Q: The target is a nickel transport protein: MPYKSFLFTLMLLASAPLAHAHRAMVLCSDNGDNTITCQGGFSDGSSAAGVAMRIESTDKRVLMQGRMGEDSEFTFEKPRIPFVVVFDAGADHRVTLPGRQISR

The starting minibinder is: QKLTKKDLKRLVTIYNQMQKLAEQSDKLSLGEKDLVMQFHFNQIRKIVKNSPEAFEFFIANEDKFKEIFKDDPELLELFEQKAKELKEEFQ

Folding the sequences together gives this model.
Amino acid sequence: MPYKSFLFTLMLLASAPLAHAHRAMVLCSDNGDNTITCQGGFSDGSSAAGVAMRIESTDKRVLMQGRMGEDSEFTFEKPRIPFVVVFDAGADHRVTLPGRQISR
Amino acid sequence: QKLTKKDLKRLVTIYNQMQKLAEQSDKLSLGEKDLVMQFHFNQIRKIVKNSPEAFEFFIANEDKFKEIFKDDPELLELFEQKAKELKEEFQ
């Protein structure tokens, strides 16, 4: 599957749960050095700095956690098992991204 | 560093992703357009930061990237602003 379709599919998934102008979005790419970088933001242009990030196994165990930096990015070591990225800006602003959908 | 086939492929891939952004732009708010454009420029930045040849390639082909957005003034303005920032950083 071309990752152009993946990027637009990811945006559609992020927008589907919320019908408000303030929609959370997260975009991730595989850096090719065993790390992944995610960038977050909101549809109204507000910053994702400080937003809680979790990397979970598919059975919901927390593999790592942290917060978006002041650049609205979060970089983590790619897990060796299936995982989900969780961008958690509070109630009604939580976005999940399956690790299998993240490409280089 | 020299422009590798890997870095060239990554830049071409970003170009193709920007074409897809333009094709879907009527469904996006300005904030969404800015977020996606910034994401693409962050990937370009990672490439050019370690390759002056990749930066030169991007500059030499900047007009081809801009052509993608000729029919969307918001995307064109976002592209031009972020390209200006990139040039100021690496010139």
């Amino acid at each position: 599957m071309p990752y152009k379709s993946f990027l637009f599919t990811l945006m559609l998934l992020a927008s589907a749960p919320l019908a408000h102008a303030h929609r959370a979005m997260v975009l991730c790419s595989d850096n090719g050095d065993n790390t992944i970088t995610c960038q977050g933001g909101f549809s109204d242009g507000s910053s994702a700095a400080g937003v809680a990030m979790r990397i979970e196994s598919t059975d919901k165990r927390v593999l790592m956690q942290g917060r978006m930096g002041e650049d609205s990015e979060f970089t983590f070591e790619k897990p060796r098992i299936p995982f989900v990225v969780v961008f958690d800006a509070g109630a009604d602003h939580r976005v999940t991204l399956p690790g299998r959908q993240i490409s280089r | 560093q020299k422009l590798t086939k890997k870095d060239l492929k990554r830049l071409v891939t970003i170009y193709n992703q920007m074409q897809k952004l333009a094709e879907q732009s009527d469904k996006l708010s300005l904030g969404e357009k800015d977020l996606v454009m910034q994401f693409h420029f962050n990937q370009i930045r990672k490439i050019v930061k370690n390759s002056p040849e990749a930066f030169e390639f991007f500059i030499a082909n900047e007009d081809k990237f801009k052509e993608i957005f000729k029919d969307d003034p918001e995307l064109l303005e976002l592209f031009e602003q972020k390209a200006k920032e990139l040039k100021e950083e690496f010139q």

A: All structures, and all gains, losses and neutral effects, are computational estimates rather than measurements.

Q: Give me a call on binder substitutions L21Y, S29Y and E32Y together: keep, cut, or indifferent?

A: Cut; predicted binding worsens greatly. In the template, meaning the best design so far, Glu32 on helix 2 forms a salt bridge with target Arg23, and loop residue Ser29 hydrogen-bonds to the backbone of target Ser43. Binder Leu21 has no steady contact. The tyrosines remove a charge and add bulk, which may explain why the variant cannot be placed reliably.

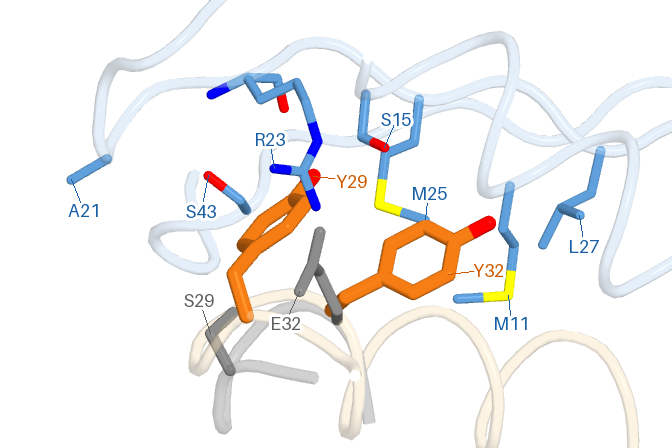
E32Y and S29Y on the template's pose, old side chains gray and new ones orange, with target Met11, Ala21, Arg23, Met25 and Ser43 in blue. Only one of the repeated predictions is pictured each time, with dashes for its possible hydrogen bonds; the text counts only contacts that most of the models share.

Q: Where does the Q17V, E32D, N42R variant land relative to the template?

A: Below it, with no dependable pose. The binder's shorter Asp32 may struggle to reach target Arg23, while Arg42 replaces an asparagine that hydrogen-bonds to target Gln39 and Glu73. Binder Gln17 has no stable contact to lose, but the three effects cannot be separated.

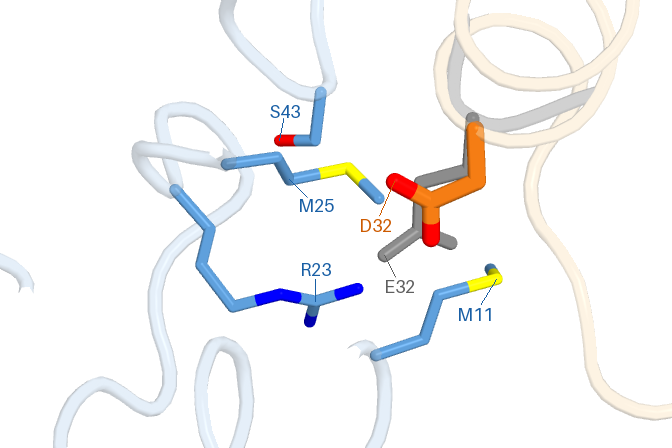
E32D on the template's pose, with target Met11, Arg23, Met25 and Ser43.

Q: Compared with the template, does the N16E, E32D, K46H version have improved binding?

A: No, predicted binding declines sharply, and the pose is uncertain. Binder Asn16 makes no regular contact, and Lys46 only grazes target Asn31 and Thr37. Shortening binder Glu32 is again a suspect, though this step does not isolate it.

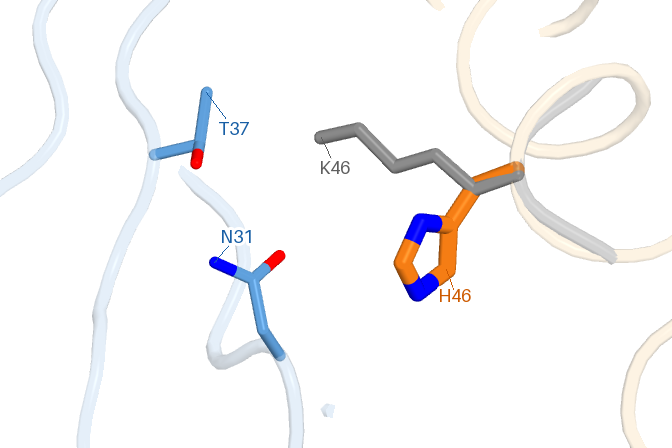
K46H on the template's pose, with target Asn31 and Thr37.

Q: Should I expect L35S to leave binding intact, or change it?

A: Expect a change for the worse. Leu35, on binder helix 2, rests against target strand residues Met25, Leu27, Gln39 and Gly41. Small, polar serine probably cannot cover this largely nonpolar patch, and no convincing pose emerges.

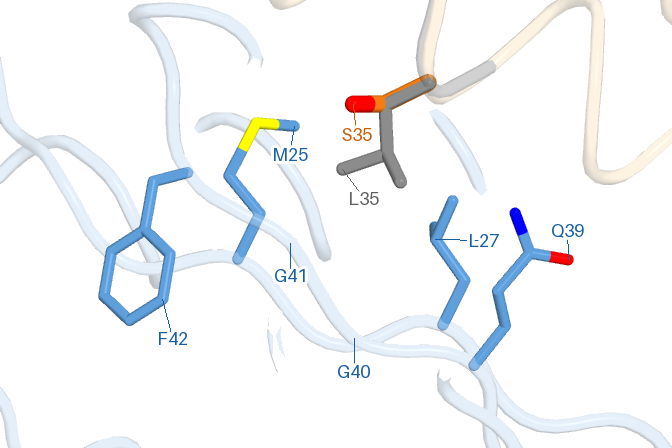
L35S on the template's pose, with target Met25, Leu27, Gln39 and Gly41.

Q: Would N16W make the binder better?

A: Probably not; it looks worse, and its placement is unreliable. Asn16 on binder helix 1 has no steady target partner, so the contacts do not explain the loss.

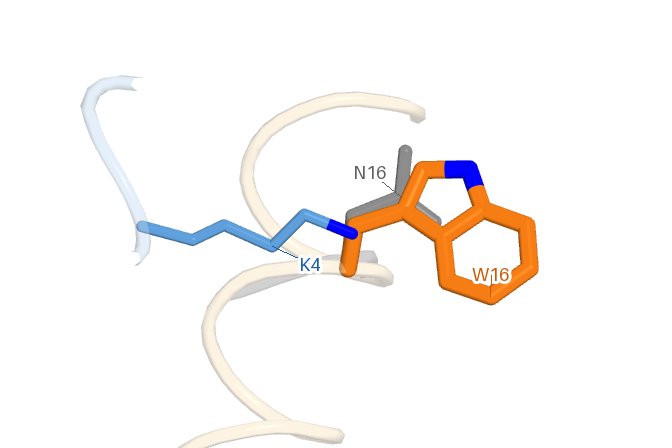
N16W on the template's pose, with target Lys4.

Q: What is the call on Q43R: keep, cut, or indifferent?

A: Keep; predicted binding improves greatly. Gln43 on binder helix 2 hydrogen-bonds to target Ser29. Arginine instead lies against that serine and hydrogen-bonds to the backbone of target Arg104, suggesting that its longer reach is useful. This variant becomes the template.

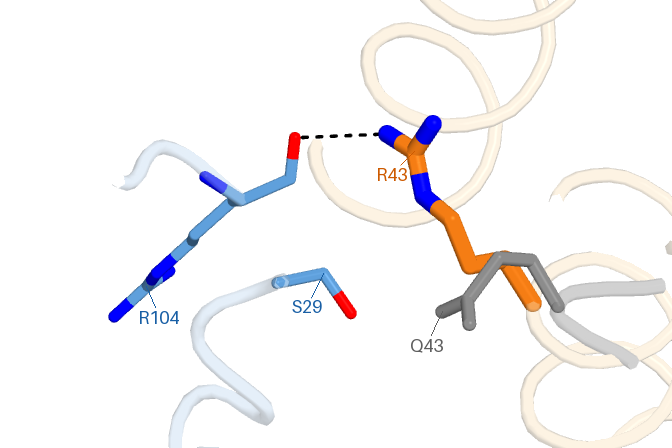
Q43R, with target Ser29 and Arg104.

Q: Where does G31A with V36E and F57V land against the new template?

A: Far below it. Binder Gly31 brushes target Phe42, Ser43 and Gly45, while alanine brushes only Ser43. Binder Val36 lightly touches target Met25 and Leu27, while glutamate retains only Met25. Position 57, on binder helix 3, has no steady contact either way. A charge beside nonpolar residues, or poorer packing within the binder, could be responsible.

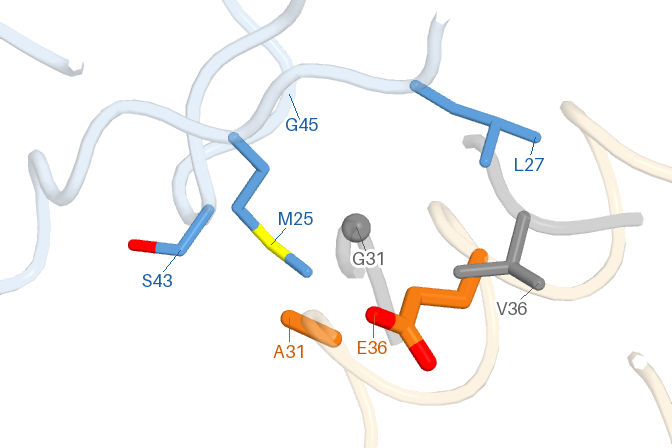
G31A and V36E, with target Met25, Leu27, Ser43 and Gly45.

Q: Does the L28F version bind better than the template?

A: No, predicted binding is on a par. Neither leucine nor phenylalanine at this binder loop position consistently meets the target, so the ring seems to add nothing. The template keeps Leu28.

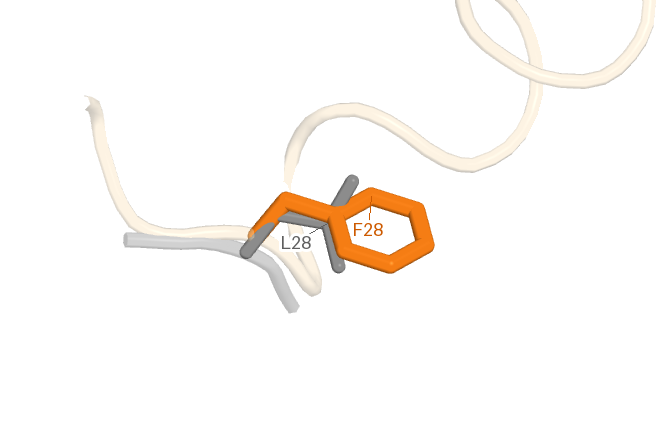
L28F, with no target residue near enough to draw.

Q: Should I expect K6E, F39L and R43H together to preserve binding or change it?

A: Expect a large change for the worse, with no trustworthy pose. Binder Phe39 sits against target Leu27, Cys28, Ser29 and Gln39, and leucine offers less surface. Binder His43 is probably too short to reach the backbone of target Arg104. Any relief from removing binder Lys6, a like charge near that arginine, fails to compensate.

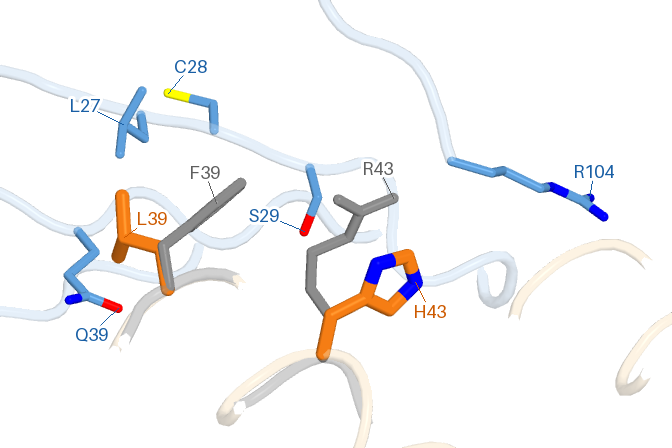
F39L and R43H on the template's pose, with target Leu27, Cys28, Ser29, Gln39 and Arg104.

Q: Would L21Y, G31A and K46R make the binder better?

A: Probably, yes, and all three enter the template. Binder Lys46 hydrogen-bonds to target Asn31 and Thr37; arginine keeps the first bond, leans on Thr37 and adds a salt bridge with target Glu73. Binder Ala31 now meets target Asp44, while Tyr21 has no steady contact. Elsewhere, binder Arg10 and Gln17 gain hydrogen bonds to the target's Asn31 backbone and Ser103, respectively. No single substitution can take the credit.

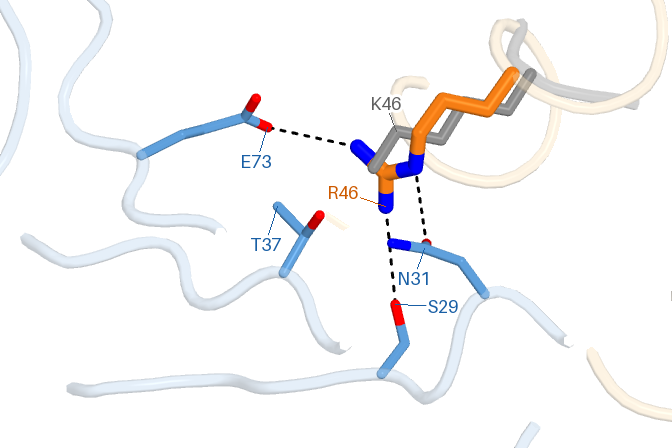
K46R, with target Ser29, Asn31, Thr37 and Glu73.

Q: Keep, cut, or indifferent on F39V?

A: Cut; computed binding is far worse. Valine at this helix 2 position still touches target Leu27 and Gln39 but loses Cys28 and Ser29. Binder Asn42 also loses its hydrogen bond to target Gln39. The ring apparently spans the strands and helps seat its neighbors.

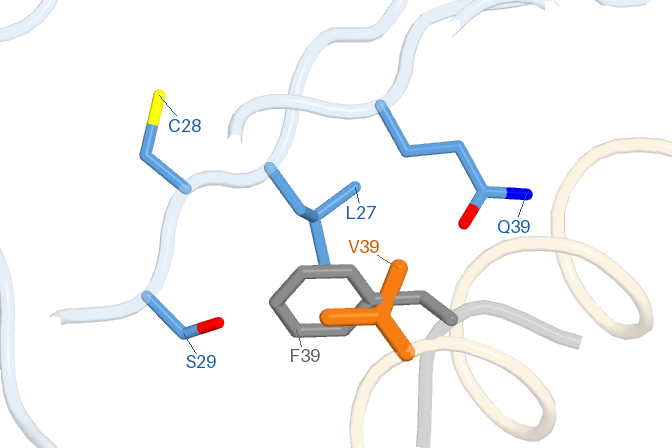
F39V, with target Leu27, Cys28, Ser29 and Gln39.

Q: Where does F39D land relative to the template?

A: Below it. Of the ring's target partners, aspartate retains only Leu27, again suggesting lost coverage. Binder Arg43 gains a hydrogen bond to the backbone of target Cys28, which might explain why the decline is smaller than with valine.

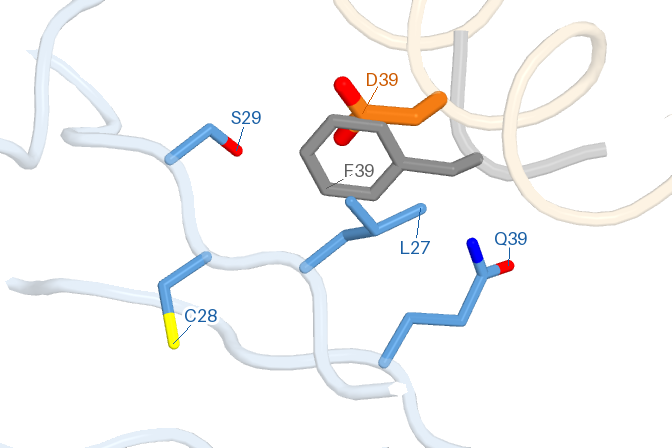
F39D, with target Leu27, Cys28, Ser29 and Gln39.

Q: Does the R10L, N42H, R43H version improve on the template's binding?

A: No, predicted binding falls steeply, and the pose is unresolved. All three replaced residues make hydrogen bonds: Arg10 to the backbone of target Asn31, Asn42 to target Gln39 and Glu73, and Arg43 to the backbone of target Arg104. Leucine's side chain cannot form such bonds, and the histidines may lack the necessary geometry.

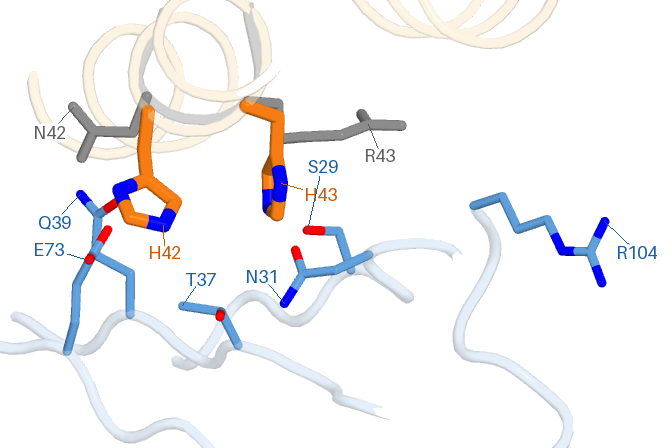
R43H and N42H on the template's pose, with target Ser29, Gln39, Glu73 and Arg104.

Q: Should V36I, F39H and I68V leave binding intact, or change it?

A: They are predicted to worsen it. Binder Ile36 adds target Met25 to valine's contact with Leu27. Binder His39 keeps phenylalanine's partners, now hydrogen-bonding to target Ser29 and Gln39, while position 68 on helix 3 has no steady contact. These contacts do not explain the decline, though burying a polar ring may be costly.

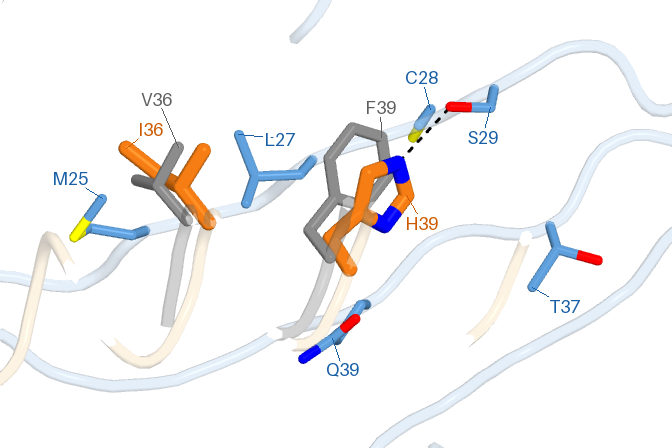
F39H and V36I, with target Met25, Leu27, Cys28, Ser29 and Gln39.

Q: Would K6Q with R10D make the binder better?

A: Probably, yes, and both join the template. On helix 1, Lys6 and Arg10 hydrogen-bond to the backbones of target Gly32 and Asn31. Their replacements turn to target Arg104: Gln6 rests against it and Asp10 forms a salt bridge. Better charge matching plausibly outweighs the losses, which include the bridge from binder Arg46 to target Glu73.

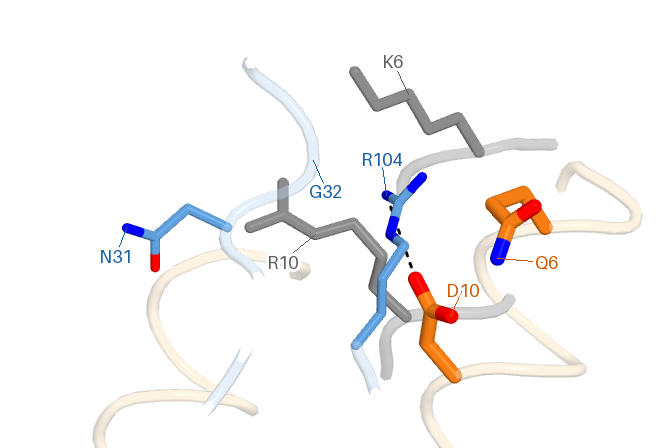
R10D and K6Q, with target Asn31, Gly32 and Arg104.

Q: Give me a call on Q17S with L35F: keep, cut, or indifferent?

A: Cut; predicted binding worsens. Binder Ser17 loses glutamine's hydrogen bond to target Ser103. Binder Phe35 extends leucine's contacts with target Met25 and Gly40 to Leu27, Gln39 and Gly41, but binder Val36 comes away from target Met25 and Leu27. Either the missing bond or crowding by the ring could be to blame.

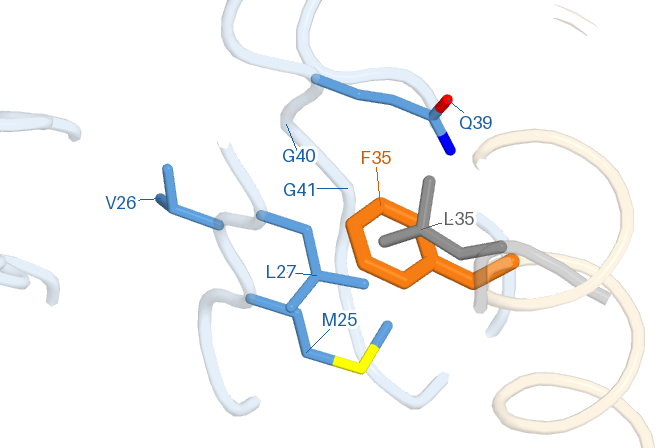
L35F, with target Met25, Leu27, Gln39, Gly40 and Gly41.

Q: Which design is best overall?

A: The one carrying K6Q, R10D, L21Y, G31A, Q43R and K46R, whose interface is confidently modelled and whose predicted binding far exceeds the start's: QKLTKQDLKDLVTIYNQMQKYAEQSDKLSLAEKDLVMQFHFNRIRRIVKNSPEAFEFFIANEDKFKEIFKDDPELLELFEQKAKELKEEFQ

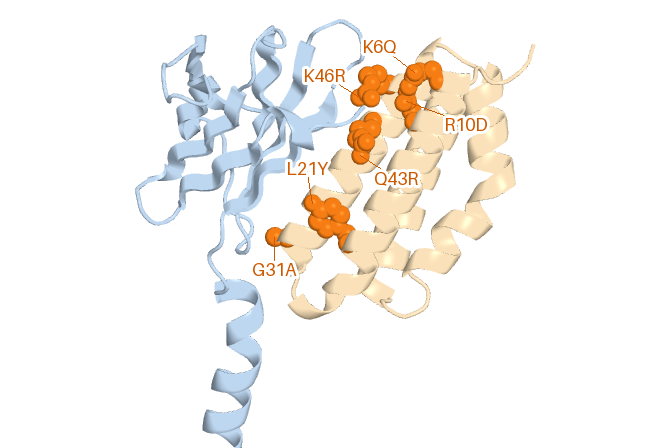
The final complex, target pale blue and binder pale orange, with side chains that differ from the start as orange spheres.

Q: What does this target want from a binder?

A: The predictions favor a nonpolar center on helix 2, with Leu35, Val36 and Phe39 covering the target strands around Met25, Leu27 and Gln39. Around it they favor polar partners: binder Glu32 for target Arg23, binder Ser29 for target Ser43, binder Asn42 for target Gln39, binder Arg46 for target Asn31, and binder Gln17 for target Ser103. Target Arg104 is best served by the binder's long Arg43 at its backbone, the clearest single gain, along with neutral Gln6 and acidic Asp10.

They disfavor a small polar residue at binder position 35, smaller or more polar replacements for Phe39, and tryptophan at 16. Replacing Glu32 or Asn42, charging position 36 or putting histidine at 43 also looks risky, though that evidence comes only from combined substitutions.